Tuning an antibody against the antitoxin HipB

A glycine sits in a short loop just past the end of a helix in HipB, an antitoxin from Alteromonadales. With no side chain in the way, its backbone is open to a partner, here an antibody Fv. All structures and outcomes below were computed, and none has been confirmed by experiment.

Target sequence: MQPALKIIGLNIKLARTKSGFSQAELADKLSVEQSYISRVESGSVAASCERIYEIIHLLGCKASDIFPESKEVETQFNRTEQ

Starting design: VH: QVQLVQSGAEVKKPGASVKVSCKASGYTFTDYAIHWVRQAPGQGLEWMGYIIPEDGATKYHQNFKDRVTMTRDTSISTAYMELSRLRSDDTAVYYCARPLGQGSTNLILLYWGQGTTVTVSS VL: DIVMSQSPSSLSASVGDRVTITCKSSQSLLETEANFNYLAWYQQKPGKSPKLLIYWASDRASGVPDRFSGSGSGTDFTLTISSLQPEDFATYYCQQAYNGATFGQGTKLEIK

Structure prediction before any mutation:
Amino acid sequence: MQPALKIIGLNIKLARTKSGFSQAELADKLSVEQSYISRVESGSVAASCERIYEIIHLLGCKASDIFPESKEVETQFNRTEQ
Amino acid sequence: QVQLVQSGAEVKKPGASVKVSCKASGYTFTDYAIHWVRQAPGQGLEWMGYIIPEDGATKYHQNFKDRVTMTRDTSISTAYMELSRLRSDDTAVYYCARPLGQGSTNLILLYWGQGTTVTVSS
Amino acid sequence: DIVMSQSPSSLSASVGDRVTITCKSSQSLLETEANFNYLAWYQQKPGKSPKLLIYWASDRASGVPDRFSGSGSGTDFTLTISSLQPEDFATYYCQQAYNGATFGQGTKLEIK
């Protein structure tokens, strides 16, 4: 599982949907294909940090709305050995 | 400061039309939709539709679709709502409102105009 | 249209009381993928425009006192005023923003 990308993608979807943008509207604003937005939101593609800040700016949200706190994802990278 | 300032009260006869204006300030007018909501005396709020100032696209509630026209003039940051073939039950306060978010599907209304009273009587 | 039903239609309460107003929608307002609800609460005083209090069911609008809180999900939602103040005398409306916009009929709050 790629949990950090899934979480970031879901948070982008949340922020976009709350802002009232369709994927097509956001894609138009970013000058990208709608399929790129879909793949970023599903966690299939890792957007660059620069691209994510561009999205944050367009949606009028905070970076903390998109990027989880490191504690929220740390258990996903840990391996427990008994 | 975001402000929506509406035109003054109107008294109309049945069958006439009314055009209410809503002048926006304190933000980029083309960035947000303008919604219209009415409230009959002693009644609740009734959503009428919206206009997207950037391209003039509209969405109307089915109850008003045949009688309402929403327009805008981006050069003076003003939206308009015209309601035709007025009936006595169109007597209400008409509000313009700006949504919380910029996308076309954001229907949660953050800033409201002061309201315009329209009275339709014989 | 999605029907919004508020309860009660009116109530009287004293300063300092905890007040609860409920709102039911005829269909779910939950955005299942992003896990939020298309539900808002407004306050309206006589002769004034409505004021947004709560959006996304639980988020308080800027400048709204923390005694106002929203909860619920799906079809059942609640506005709570934890310690009623004299300035809270008003009518309260819920609103769905899922498909079109539909408001509840309102709850008139009177202070004893």

HC and LC mark the antibody's heavy and light chains, numbered sequentially along each, and residues without either label belong to HipB. At the start, the third HC loop followed the backbone of that glycine, G20, and its neighbour S19. The LC covered the helix from K13 to K18, while HC E54 reached K29.

1. The first variant combined HC T105->D with LC F36->D. The threonine had hydrogen-bonded to G20, and the phenylalanine had rested against L14, T17 and K18. With both aspartates in place, the binder was predicted to fall far short of the starting design, which remained the reference. No reliable pose emerged. Putting a charge against a greasy patch was a plausible cause, though the two changes were not separated.

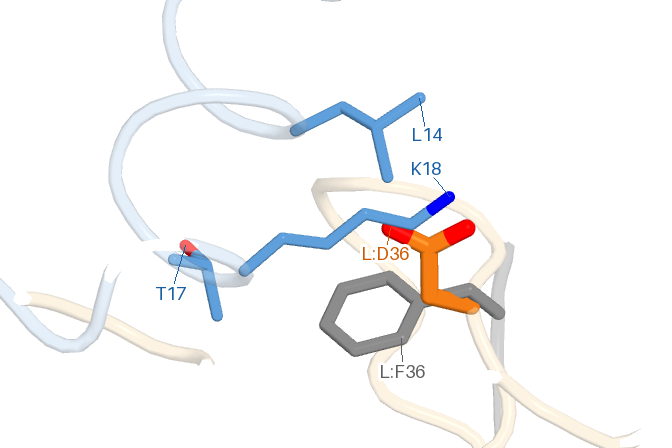
LC F36->D near L14, T17 and K18, overlaid on the earlier design's pose, with the old side chain gray, the new one orange and target residues blue. The close-ups each come from a single predicted structure, whose polar contacts are dashed; the text follows the consensus of the predictions, so the two can differ.

2. Next came HC E54->Y and LC D59->L. The glutamate had formed a salt bridge with K29, while the aspartate only grazed K18. Once these were introduced, the antibody became a much weaker binder in the prediction, and its position on HipB was uncertain. Each change removed a negative charge near a target lysine, so lost attraction may have been responsible.

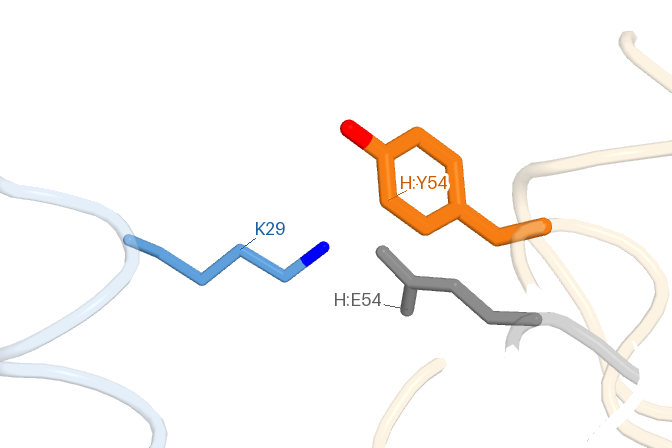
HC E54->Y beside the target's K29.

3. LC W56->Y altered a tryptophan that lay against K18. Predicted affinity for the target worsened relative to the reference. There was no dependable pose to inspect, but tyrosine's smaller ring probably covered less of the lysine's long hydrocarbon stem.

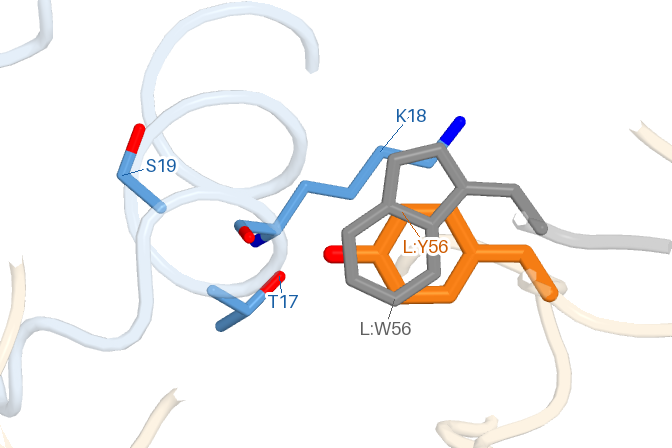
LC W56->Y with T17, K18 and S19 of HipB.

4. HC Q102->S was paired with LC F36->E. The glutamine had touched F21 and bonded backbone to backbone with S19, and the phenylalanine had covered L14, T17 and K18. I'd call this pair a heavy loser for predicted binding. The complex could not be placed with confidence. An acid at LC 36 had again accompanied a large drop, although the short serine may also have given up contact with F21.

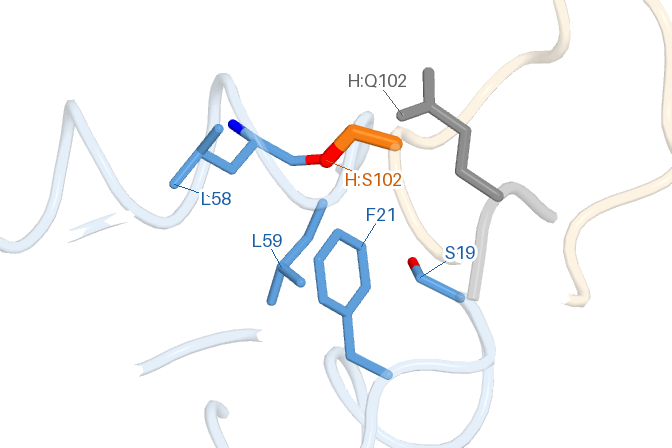
HC Q102->S near the target's S19, F21, L58 and L59.

5. HC G103->H added a ring where glycine had made a backbone hydrogen bond with S19. After this change, the binder was expected to hold far more loosely than the reference. No trustworthy pose remained. The loop presumably needed glycine's small size or flexibility to lie so close to the target backbone.

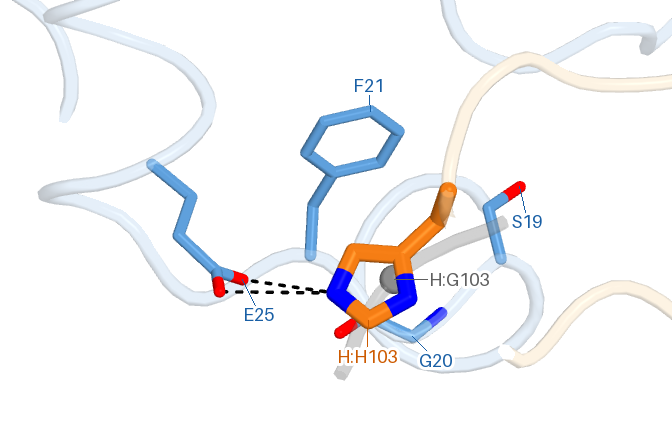
HC G103->H among S19, G20, F21 and E25 of HipB.

6. This variant carried HC T105->N and LC E33->S. The threonine had nestled against G20 and bonded to its backbone, and the glutamate had formed a salt bridge with K13. With both changes in place, the modelled binder appeared to match the reference, and neither was kept. Asparagine reproduced the threonine's contacts, whereas serine hardly reached K13. That salt bridge seemed dispensable, unless the asparagine made up for its loss.

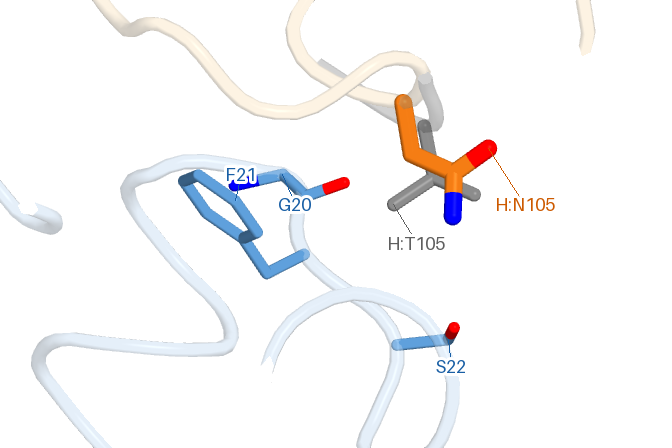
HC T105->N alongside the target's G20, F21 and S22.

7. HC T105->G removed the side chain beside G20, while LC Y38->W enlarged a ring that had only brushed T17. Once these were introduced, the antibody became a much tighter predicted binder and the new reference. The glycine retained the backbone bond to G20, the tryptophan settled against K18, and LC E33 switched its salt bridge from K13 to R16. Better coverage of K18 and a more pliable HC loop could each have helped, but neither was tested alone.

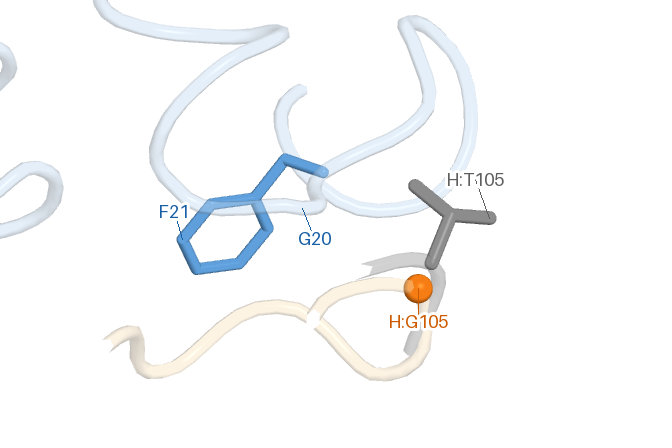
HC T105->G next to G20 and F21 of HipB.

8. On that background came HC G101->V and LC E33->D. The glycine had skimmed S19, and the glutamate had lain against K13 and T17 while pairing with R16. Computed affinity for the target dropped sharply, and no convincing pose was found. Valine may have crowded the HC loop, or the shorter acid may have fitted poorly. The earlier tolerance of serine at LC 33 made me suspect the valine more.

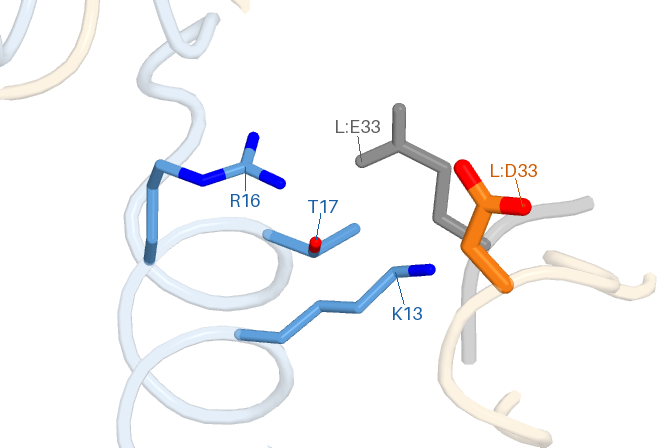
LC E33->D with the target's K13, R16 and T17.

9. LC F36->Y added a hydroxyl to the ring lying across L14, T17 and K18. I'd call it a big loser against the reference for modelled binding. Yet the tyrosine still touched L14 and K18, and it gained hydrogen bonds to T17 and the K18 backbone, so the contacts did not explain the drop. One possibility is that burying a polar group cost more than those bonds repaid.

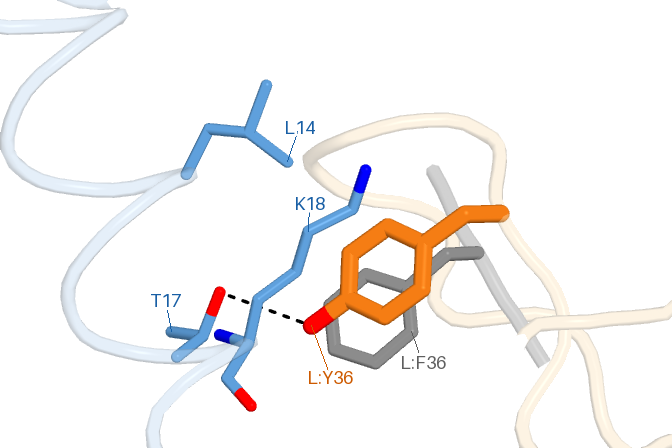
LC F36->Y against L14, T17 and K18 of HipB.

10. HC N106->H replaced an asparagine that had bonded to the K18 backbone and leaned on S19. After the swap, the binder was predicted to bind about as before, so the reference stood. Histidine did the same jobs, which likely explained the tie. Elsewhere, LC A34 picked up T17, while LC F36 lost touch with L14 and LC W38 with K18.

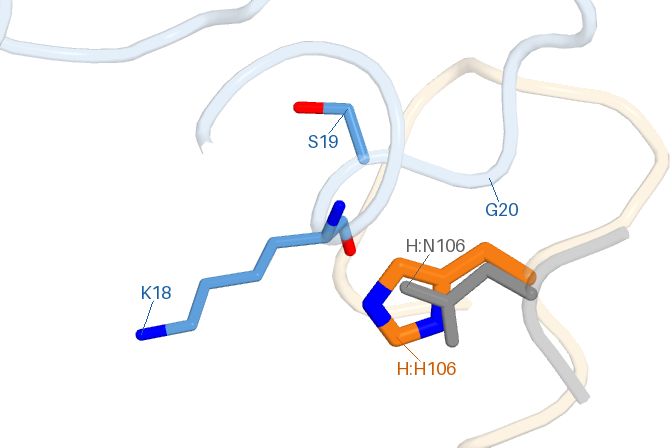
HC N106->H near the target's K18, S19 and G20.

11. HC Q102->K came with HC L109->F. In the current reference the glutamine rested on F21, and the leucine made no consistent contact with HipB. With these in place, the modelled binder appeared to outbind the reference, and both were carried forward. The lysine spanned F21 and G60 and made a backbone bond to S19, while LC A34 gained contact with T17. Lysine's reach was a tempting explanation, but the phenylalanine, despite having no lasting target contact, could have helped shape the loop.

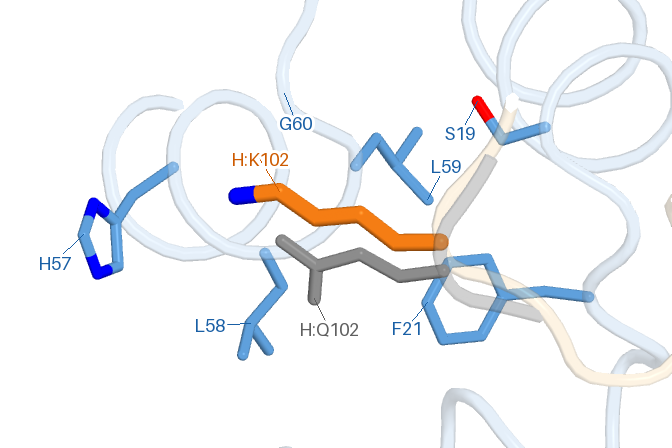
HC Q102->K with S19, F21 and the H57 to G60 stretch of HipB.

12. HC G101->S put a small side chain on a glycine that had scarcely met S19. Once it was introduced, the antibody became a weaker predicted binder than the reference. The serine pressed against S19, but HC K102 lost its backbone bond to that residue and HC N106 no longer rested on it. Even a small addition here seemed to unsettle the loop, consistent with the earlier valine variant.

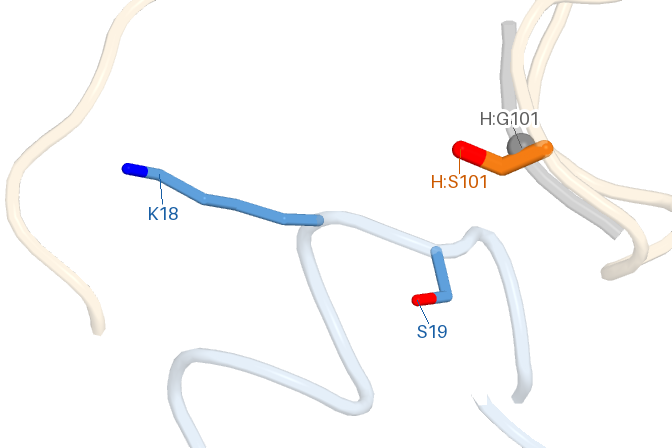
HC G101->S beside the target's K18 and S19.

13. HC E54->K reversed the charge that had paired with K29, and HC G103->R replaced the glycine bonded to the S19 backbone. Predicted affinity for the target fell steeply, leaving no reliable picture of the complex. Repulsion from K29 and crowding by the arginine were both plausible, and this variant could not distinguish them.

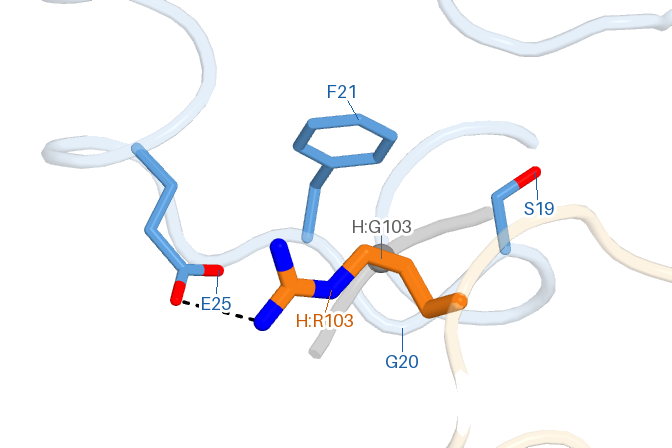
HC G103->R near S19, G20, F21 and E25 of HipB.

14. LC A34->V enlarged an alanine that sat against L14 and T17. I'd call this one a winner for predicted binding, and it became the reference. Valine held on to those neighbours and also reached K13. Its extra methyl groups probably filled spare room along the helix, where leucine and the stem of a lysine offer a nonpolar surface.

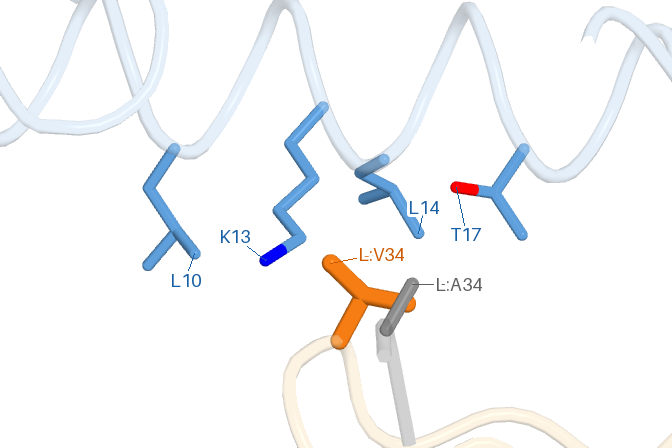
LC A34->V facing the target's L10, K13, L14 and T17.

15. HC G103->H was combined with HC S104->Y. The glycine had bonded to the S19 backbone, and the serine to the G20 backbone and E25. After these changes, the binder was expected to grip far more loosely than the reference. Histidine contacted G20, F21 and E25, and tyrosine hydrogen-bonded to E25. However, the backbone pairing of HC 102 through 105 with S19 and G20 vanished, and HC K102 left F21 for H57 and G60. The new contacts apparently could not replace that pairing.

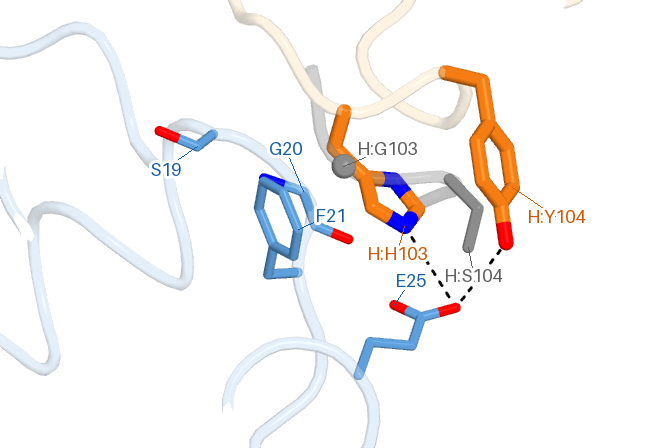
HC G103->H and HC S104->Y with S19, G20, F21 and E25 of HipB.

16. HC G103->Y, on its own, placed a tyrosine where the glycine had bonded to S19. With it in place, the binder was computed to underperform the reference by a wide margin. Its pose was unresolved. Tyrosine, histidine and arginine all suggested that this position had no room for bulk while the backbones stayed paired.

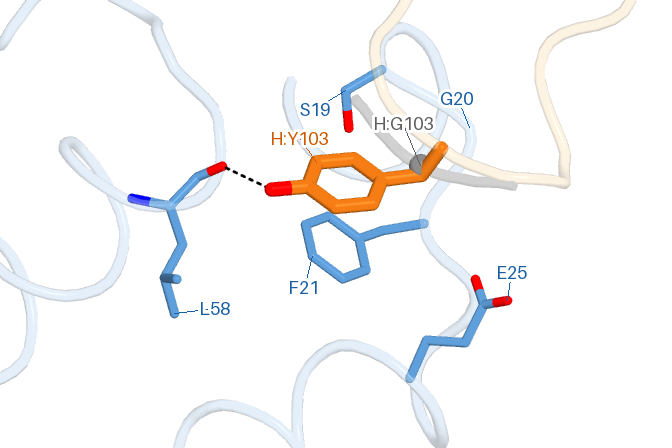
HC G103->Y amid the target's S19, G20, F21, E25 and L58.

17. HC S104->K exchanged the serine that had hydrogen-bonded with G20 and E25. Once lysine was introduced, predicted binding became neither tighter nor weaker, and the serine was retained. The bonds from the binder's backbone to G20 and E25 survived, while the side chain lay along E25 without hydrogen-bonding to it. This position seemed to work mainly through its backbone.

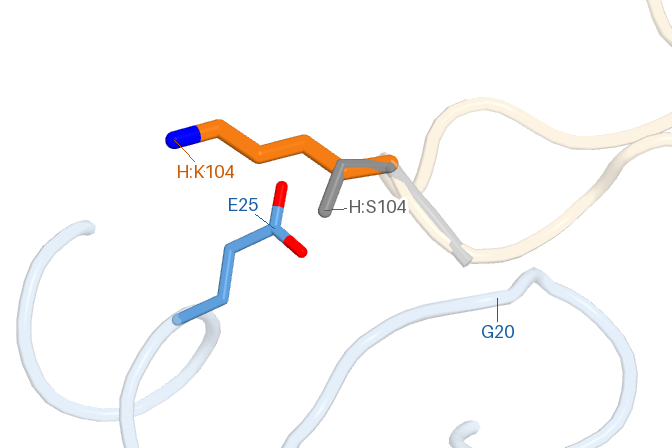
HC S104->K next to G20 and E25 of HipB.

The best design overall was variant 14, predicted to bind far better than the start and modelled with a confident interface. It carried HC Q102->K, HC T105->G, HC L109->F, LC A34->V and LC Y38->W.

Final design: VH: QVQLVQSGAEVKKPGASVKVSCKASGYTFTDYAIHWVRQAPGQGLEWMGYIIPEDGATKYHQNFKDRVTMTRDTSISTAYMELSRLRSDDTAVYYCARPLGKGSGNLIFLYWGQGTTVTVSS VL: DIVMSQSPSSLSASVGDRVTITCKSSQSLLETEVNFNWLAWYQQKPGKSPKLLIYWASDRASGVPDRFSGSGSGTDFTLTISSLQPEDFATYYCQQAYNGATFGQGTKLEIK

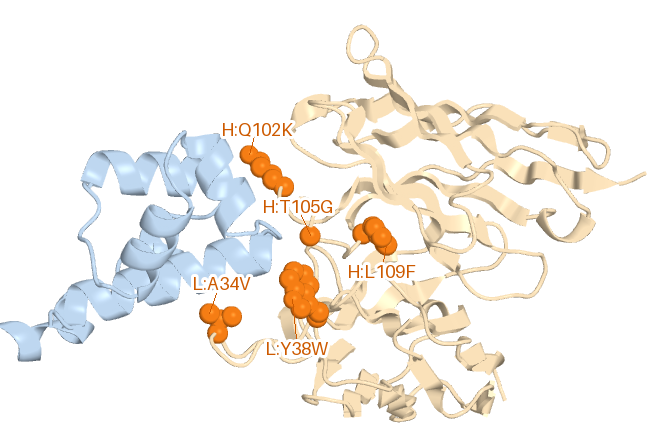
The whole final complex, with HipB pale blue, the binder pale orange and side chains that differ from the start shown as orange spheres.

The predictions favored a binder that paired the backbone of HC 102 through 105 with S19 and G20. Glycine was preferred at HC 101 and HC 103. The best design also had glycine at HC 105 and a long lysine at HC 102 over F21, though each arrived with another change. There was more freedom at HC 104, which took serine or lysine, and at HC 106, which took asparagine or histidine.

Along the helix from K13 to K18, the predictions favored nonpolar cover: valine at LC 34, phenylalanine at LC 36, and tryptophan at LC 56 and probably LC 38. An acid at HC 54 facing K29 looked worth keeping, although it was never changed alone. The things to avoid were side chains at HC 101, bulk at HC 103, polar or charged groups at LC 36 and a smaller ring at LC 56.